The target is the acetyltransferase YpeA, or possibly one domain of it. Its binding site combines an N-terminal strand with a helix and the loops at either end of that helix.

Target sequence: MDDLRIRAAGPADLDAVLAFWKVAAEGVSISDDRDGVAGLVARDPGALLLAESAGGGLAGTVIAGFDGWRCHLYRLAVHPELRRRGVGTALLAAAEERFVRLGGRRADAMVLDRNTAAHPAWRAAGYAPERQWSRWVRPLAP

Starting minibinder (67 residues): QEDVTLSTKELILYLLSRALELLLERAKKQGKSEEERRAIFKAYTDRYAKYFSPEERKELEKELFAQ

Structure prediction before any mutation:
Amino acid sequence: MDDLRIRAAGPADLDAVLAFWKVAAEGVSISDDRDGVAGLVARDPGALLLAESAGGGLAGTVIAGFDGWRCHLYRLAVHPELRRRGVGTALLAAAEERFVRLGGRRADAMVLDRNTAAHPAWRAAGYAPERQWSRWVRPLAP
Amino acid sequence: QEDVTLSTKELILYLLSRALELLLERAKKQGKSEEERRAIFKAYTDRYAKYFSPEERKELEKELFAQ
Repeated sequence: MDDLRIRAAGPADLDAVLAFWKVAAEGVSISDDRDGVAGLVARDPGALLLAESAGGGLAGTVIAGFDGWRCHLYRLAVHPELRRRGVGTALLAAAEERFVRLGGRRADAMVLDRNTAAHPAWRAAGYAPERQWSRWVRPLAP
Repeated sequence: QEDVTLSTKELILYLLSRALELLLERAKKQGKSEEERRAIFKAYTDRYAKYFSPEERKELEKELFAQ
């Protein structure tokens, strides 16, 4: 399987995306519920990108979020059985094309420190850790 | 769905080429010199050298700087 298509998610895709993240995504996000993802798609129709294999199955996702100033990658996830086939690279290329088109100048991603196997791929794509910062978090609702 | 389906390698090259074109257009609108824009081209294609053969680099460079 060598053919791939990337498109923006619509409301009809939400159930499939949520199910996909249960098997393919790392970490936990308070924005992974259906209402949160629906809000994302409604506010920014081009941000949630889906990679689909030739058979129509979901091969991967990325959220290419642009807040008007900064570019943020979330939920870059590839189906476990389709890893190392360029799906992640294709999704990242699509996100970067989107960010540049929207006027973005810098993109960031949250990469798990313990996921050392992923670090060379992020560096090859031009990302580097910024160690002078830490992420401080406050839940806004239980 | 009306989108064209490509091999994964073809899709990556297409998307990277699109992003590079947009970066160079932005640099030109910002007043960057040809030397500065060629530096952007080189840095980008070097980063993604696995997807840009030498022949593809030459062809793309000719297209993007042919004005």

All structures and outcomes here are computed from models of the interface, not measured. Each mutant of the binder is compared with the template, the best design up to that point.

## Mutant 1

Gln1Arg + Ala19Val + Arg47Lys is strongly disfavored by the calculation. Val19, in the binder's first helix, rests against target Glu97 as alanine did, so its extra bulk finds no new partner. Arg1 and Lys47 make little contact, and binder Tyr48 loses its hydrogen bond to target Glu96. That loss may contribute, but no mutation can be singled out.

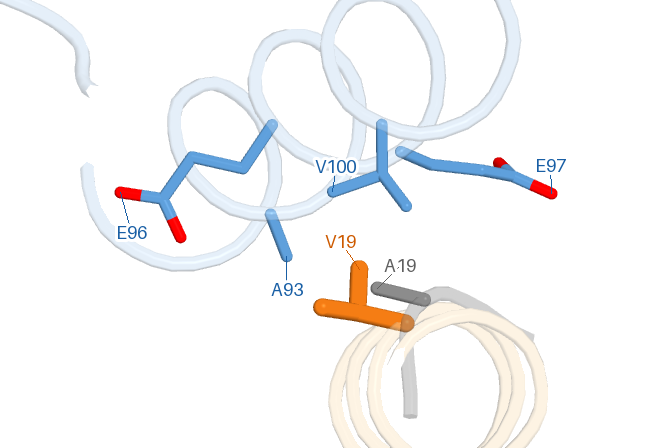
Ala19Val near target Glu96 and Glu97, with the old side chain in gray, the new one in orange and target residues in blue. Dashes in these pictures mark polar contacts in a single prediction; the text goes by what most predictions agree on, which may be fewer bonds.

## Mutant 2

With Val4Glu + Leu6Met + Leu22Ala, computed binding falls sharply, and the binder cannot be placed reliably. In the template, Leu6 pairs its backbone with target Leu4, while Leu22 lies against target Val100 and Arg101. Shortening Leu22 plausibly removes useful packing, although the two loop mutations could also matter.

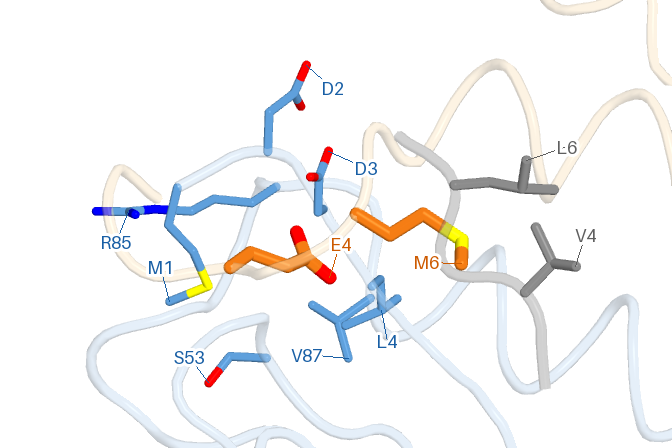
Val4Glu and Leu6Met near target Asp3 and Leu4, overlaid on the template's pose.

## Mutant 3

Glu2Gly + Leu22Tyr leaves predicted binding essentially unchanged, and the template stays. Tyr22 keeps the leucine's contacts with target Val100 and Arg101 and also reaches Glu97. Binder position 2 has no lasting contact in either form. The aromatic ring fits, but brings no net gain in this pairing.

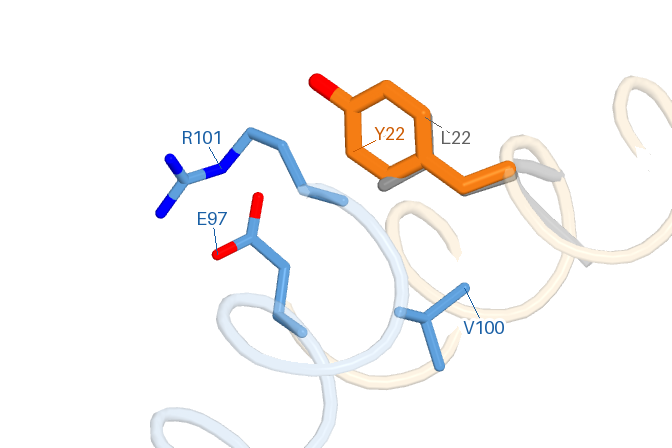
Leu22Tyr beside target Glu97, Val100 and Arg101.

## Mutant 4

Ile12Leu + Arg26Ala + Arg47His is a much poorer predicted binder, with no dependable docked structure. The template's Ile12 sits on Thr89 and Ala90 of the target helix, and its Arg26 hydrogen-bonds to the backbone of target Gly104. Alanine cannot make that side-chain bond, and leucine may fit the helix differently. Arg47, which touches target Gly126, changes too, so the cause is unresolved.

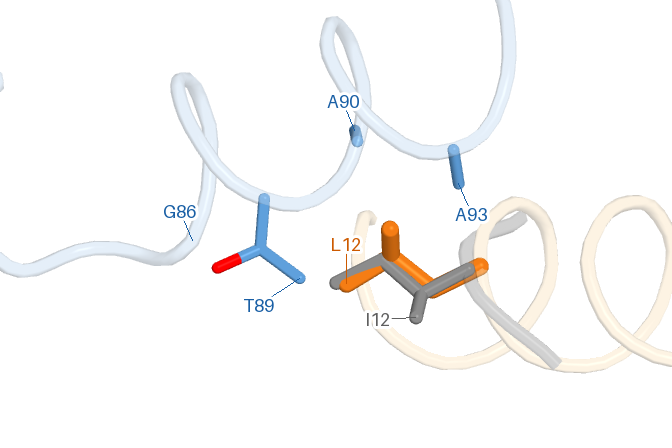
Ile12Leu near target Thr89 and Ala90, superimposed on the template's pose.

## Mutant 5

The calculation heavily disfavors Val4Ile + Leu6Val + Arg18Ala and leaves its placement uncertain. Alanine cannot form the salt bridge that binder Arg18 makes with target Glu97, though it also removes a like charge near target Arg101. The other mutations may disturb the loop that pairs with the target's strand.

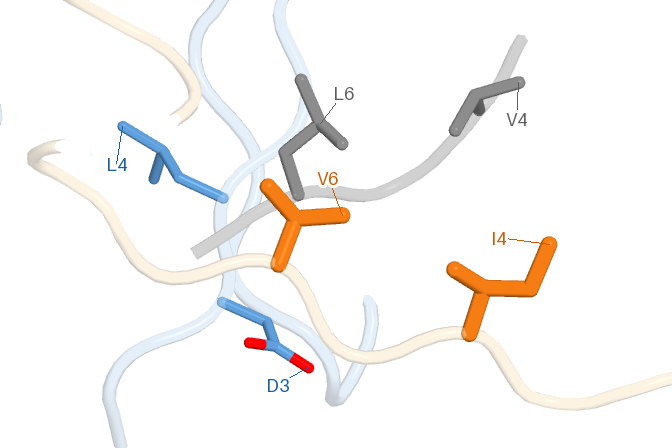
Leu6Val and Val4Ile near target Asp3 and Leu4, shown in the template's pose.

## Mutant 6

Computed binding goes far down for Thr8Ile + Tyr14Glu, and no convincing complex emerges. Thr8, at the start of the binder's first helix, hydrogen-bonds to the backbone of target Asp2 through both its backbone and its side chain. Isoleucine lacks the hydroxyl for the second bond. Tyr14 has no steady target contact, so any effect there may be indirect.

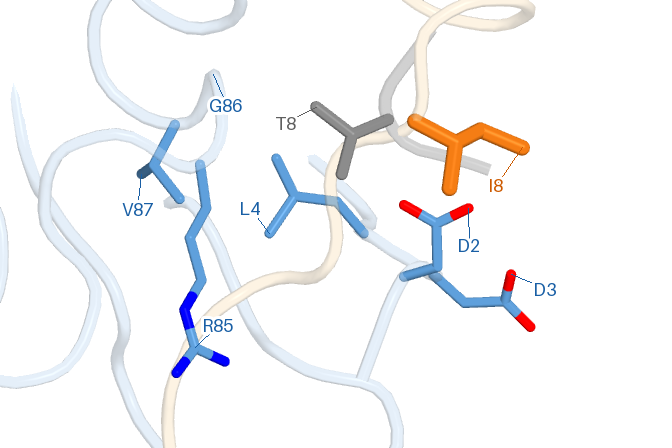
Thr8Ile near target Asp2, Leu4 and Gly86, overlaid on the template's pose.

## Mutant 7

Leu6Lys + Leu11Ile + Arg18Phe is strongly disfavored, and its binding mode is unresolved. Binder Leu11 normally packs against target Leu4 and Ile6. The mutant reshapes that nonpolar contact, adds a charge nearby and removes the arginine that pairs with target Glu97. Any of these could be costly.

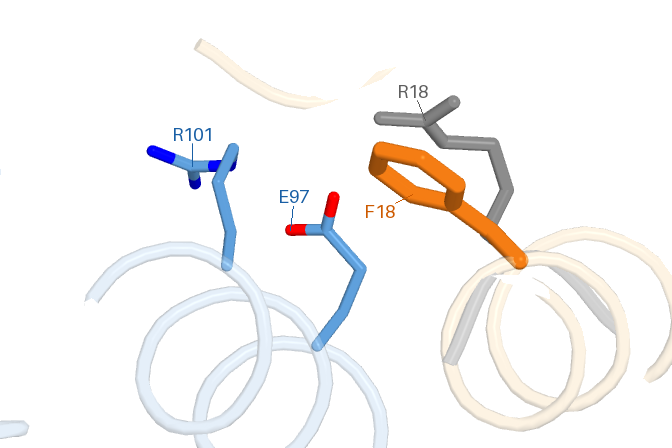
Arg18Phe near target Glu97 and Arg101, placed in the template's pose.

## Mutant 8

Thr8Ile + Leu15Ser is favored by the calculation and becomes the template. Ile8 keeps the backbone bond to target Asp2 and, beyond Gly86, now packs against target Asp2, Leu4 and Arg85. Ser15 retains target Ala93 but gives up Ala94. Binder Ala19 gains contact with target Glu96, while binder Arg47 leaves target Gly126.

Broader packing at position 8 may outweigh the lost hydroxyl, or the smaller Ser15 may let the helix settle differently. Since Thr8Ile also appears in mutant 6, its outcome evidently depends on the accompanying mutation.

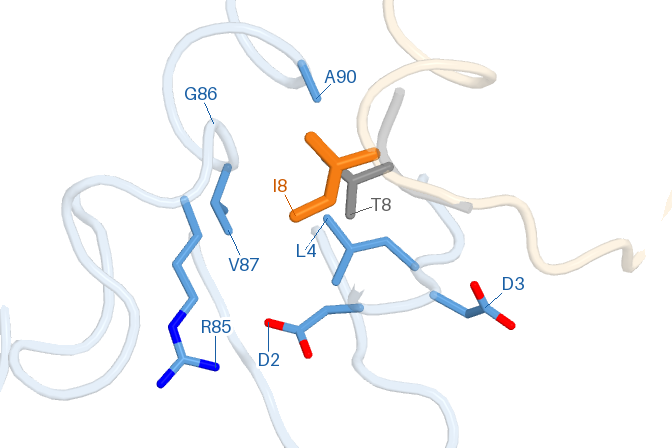
Thr8Ile among target Asp2, Leu4, Arg85 and Gly86.

## Mutant 9

Glu2Gly + Leu22Tyr, now on the new template, raises computed binding and is carried forward. Here Leu22 packs only against target Arg101, whereas Tyr22 spans Glu97, Val100 and Arg101. Gly2 brushes the target strand, and binder Tyr44 and Tyr51 lose contact with target Glu96 and Thr89, respectively. The pair was neutral in mutant 3, perhaps because leucine already reached target Val100 there.

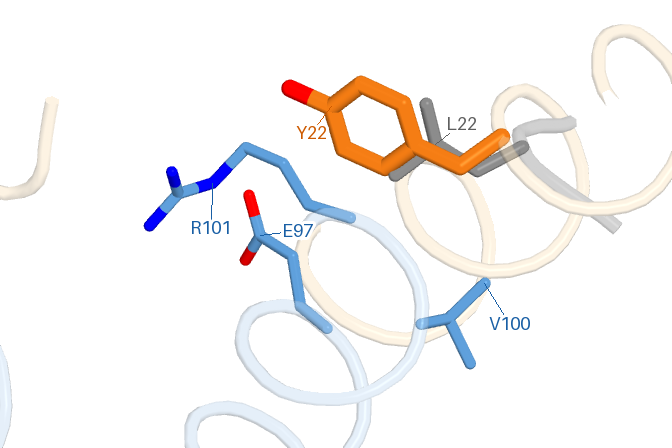
Leu22Tyr against target Glu97, Val100 and Arg101.

## Mutant 10

Asp3Gly + Tyr14Glu + Glu55Lys is a poorer predicted binder. Gly3 gains a backbone hydrogen bond to target Ile6, and binder Arg26 trades its bond to the backbone of target Val100 for one to Gly103. Binder positions 14 and 55 stay off the interface. These contacts do not clearly explain the decline, though Tyr14Glu has now appeared in two disfavored mutants.

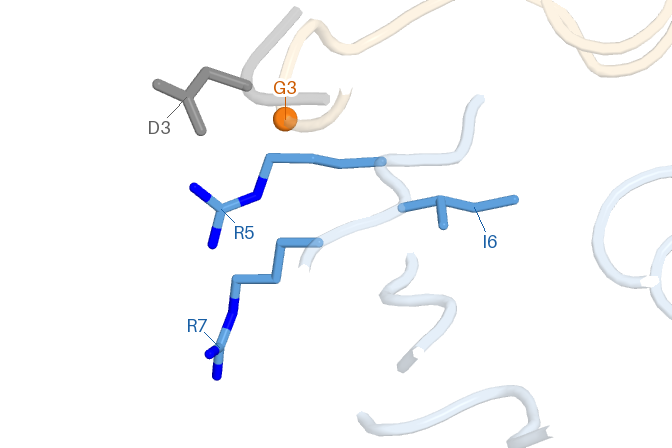
Asp3Gly beside target Arg5, Ile6 and Arg7.

## Mutant 11

Ile12Lys + Arg26Ser sends computed binding steeply down, with no trustworthy placement on the target. Lysine brings a charge to the small, uncharged patch at target Thr89 and Ala90. Serine is probably too short to replace the template's Arg26, which bonds to the backbone of target Val100 and Gly104 at the end of the helix.

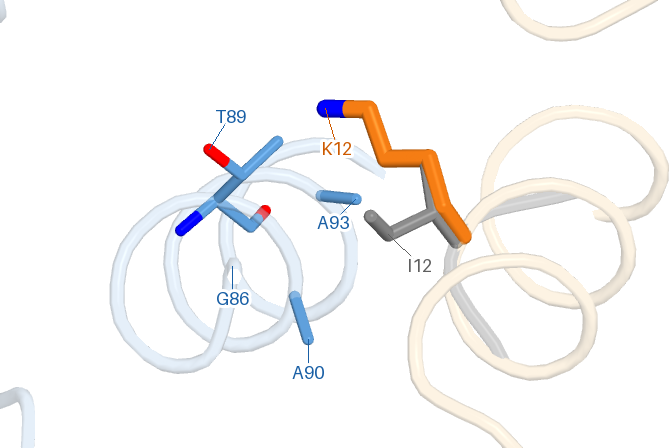
Ile12Lys near target Thr89 and Ala90, superimposed on the template's pose.

## Mutant 12

The calculation disfavors Leu23Ala + Arg26Ile. Ala23 only grazes target Val100, against which leucine packed. Ile26 has no side-chain hydrogen-bond donor and makes only faint contact with target Val100 and Gly103. The exposed backbone carbonyls typical of a helix end suit arginine, so the lost bonds and thinner packing probably both contribute.

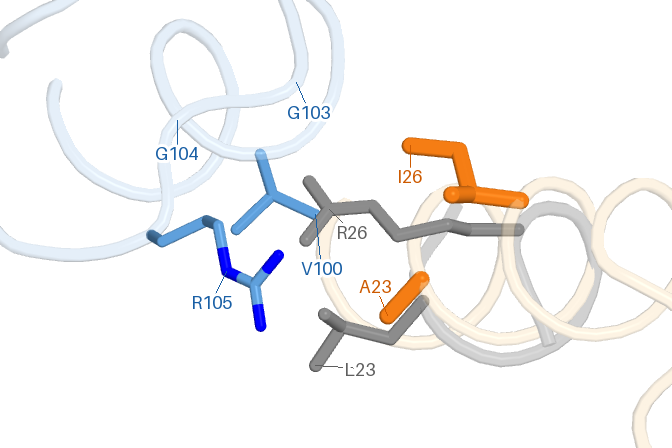
Arg26Ile and Leu23Ala near target Val100, Gly103 and Gly104.

## Mutant 13

Ser7Tyr + Ile8Arg + Tyr22Arg is a far poorer predicted binder, and the model cannot dock it with confidence. In the template, Ser7 is marginal to the interface, but Ile8 packs against target Arg85 and Tyr22 against target Arg101. Arginines at these binder positions could face like charges while sacrificing packing.

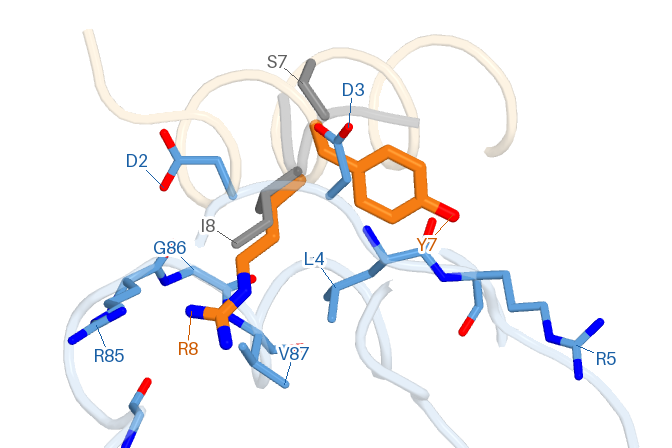
Ile8Arg and Ser7Tyr near target Asp2, Leu4 and Arg85, shown in the template's pose.

## Mutant 14

For Ile12Phe + Tyr22Arg, computed binding again drops heavily, without a reliable bound structure. A phenyl ring may be too large where Ile12 meets target Thr89 and Ala90. Tyr22Arg is shared with mutant 13, however, and could account for the drop by itself.

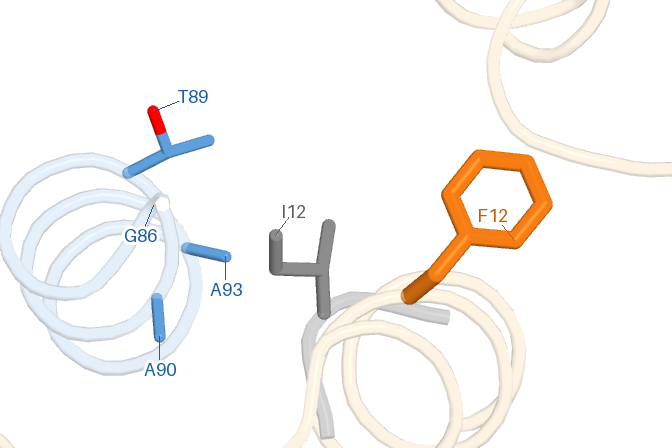
Ile12Phe near target Thr89 and Ala90, overlaid on the template's pose.

## Mutant 15

Leu11Phe + Leu23Ile is strongly disfavored by the calculation. Phe11 keeps target Ile6 and reaches Ala90 and Ala94, but loses Leu4. Ile23 still rests on target Val100. Binder Arg26 shifts its bonding from target Val100 to Gly103, and binder Tyr48 loses its packing on target Glu96. The ring may displace the binder's helix, so that its extra contacts come at the expense of others.

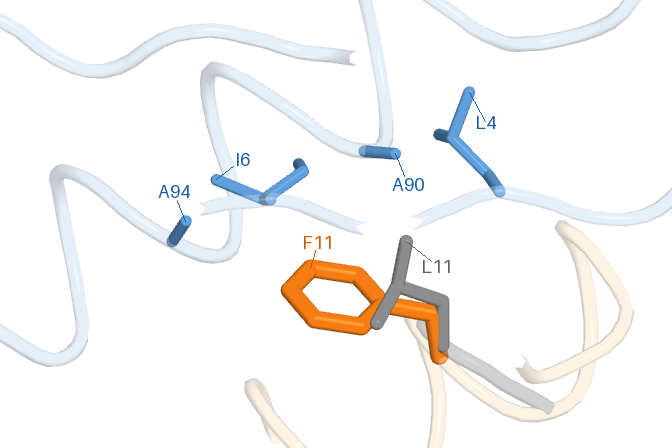
Leu11Phe among target Leu4, Ile6, Ala90 and Ala94.

## Mutant 16

Predicted binding is much weaker with Leu11Met + Arg18Ala. Like phenylalanine, Met11 holds target Ile6 but not Leu4, which suggests that leucine's branched shape helps it span both. Ala18 still touches target Glu97 but cannot form the salt bridge. The two losses cannot be weighed separately.

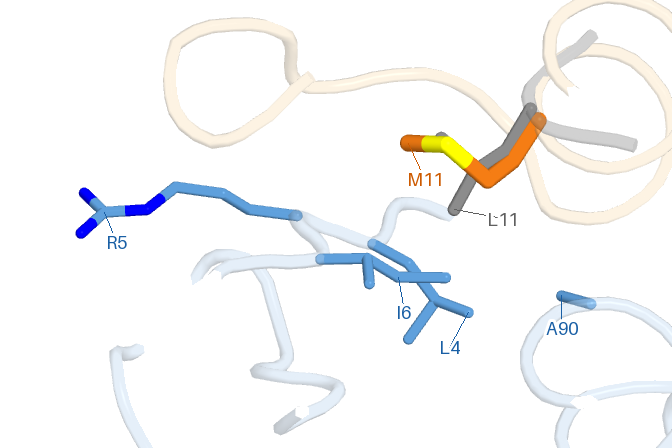
Leu11Met beside target Leu4 and Ile6.

## Mutant 17

Gly2Asn + Leu11Glu + Tyr22Phe is heavily disfavored, leaving the binder's position in doubt. Glu11 would press a carboxylate against nonpolar target Leu4 and Ile6, the likeliest source of the penalty. Asn2 adds a side chain near the target strand and Phe22 drops a hydroxyl, but neither is tested alone.

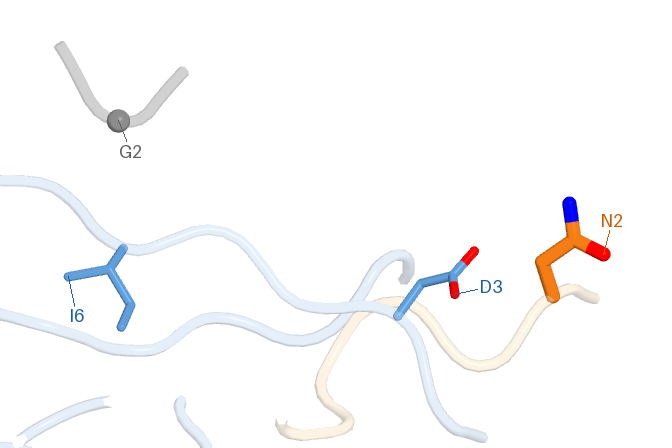
Gly2Asn near target Asp3 and Ile6, placed in the template's pose.

## Mutant 18

With Tyr48Lys + Glu55Lys + Glu56Thr, computed binding goes up, and the mutant becomes the template. In a binder loop, Tyr48 packed against and hydrogen-bonded to target Glu96, and Lys48 now forms a salt bridge with it. Positions 55 and 56, in the binder's third helix, make no steady target contact. The charge pair is the most direct explanation, although removing two acidic residues may also help.

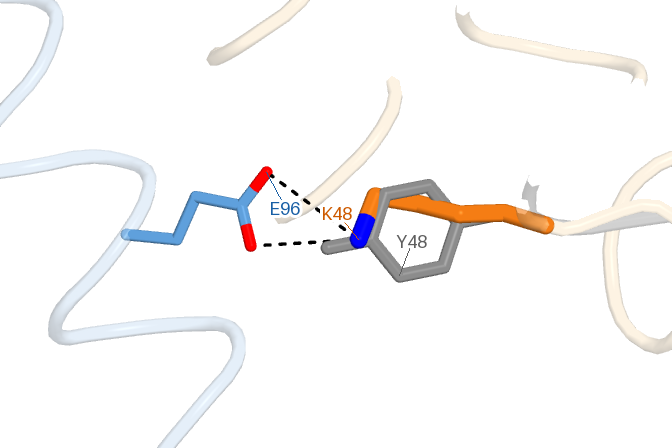
Tyr48Lys beside target Glu96.

## The final design

Mutant 18 is the best design overall and a far better predicted binder than the start, with a confidently modelled interface. It carries Glu2Gly + Thr8Ile + Leu15Ser + Leu22Tyr + Tyr48Lys + Glu55Lys + Glu56Thr.

Final sequence: QGDVTLSIKELILYSLSRALEYLLERAKKQGKSEEERRAIFKAYTDRKAKYFSPKTRKELEKELFAQ

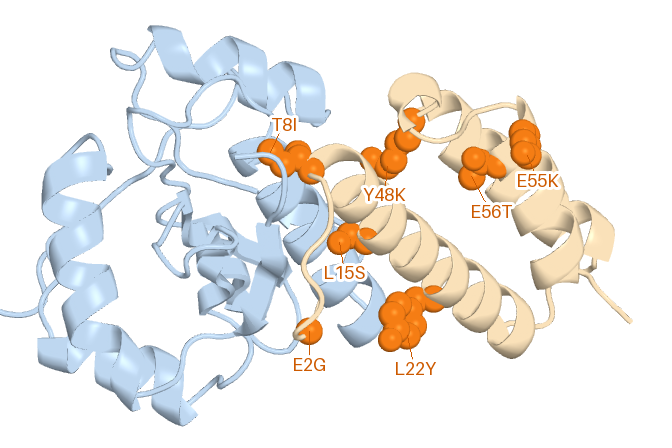
The final complex, with the target in pale blue, the binder in pale orange and side chains that differ from the start as orange spheres.

## What the predictions favor

The predictions favor a binder that lays one helix along the target helix and pairs its N-terminal loop with the target strand. Binder Gly2, Leu6 and Ile8 make backbone hydrogen bonds to target Ile6, Leu4 and Asp2, respectively. Beside them, medium-sized branched side chains suit the surface: Ile8 on target Leu4, Arg85 and Gly86, Leu11 on target Leu4 and Ile6, and Ile12 on target Thr89 and Ala90.

Further along the binder helix, small Ser15 and Ala19 lie against the target helix, and Leu16 meets target Ala93. Tyr22 covers target Glu97, Val100 and Arg101, while Leu23 supplies nonpolar packing on target Val100. The target's acids are best matched by positive charges, with binder Arg18 at Glu97 and binder Lys48 at Glu96, which binder Tyr44 also hydrogen-bonds. Binder position 26 calls for a long donor such as arginine to reach the backbone of target Val100 and Gly104.

The calculations argue against charges at binder positions 8, 11, 12 and 22, phenylalanine at 11 or 12, glutamate at 14, and replacing Arg18 or Arg26. Because every mutant combines several mutations, these preferences are inferences, and the same mutation can fare differently in another background.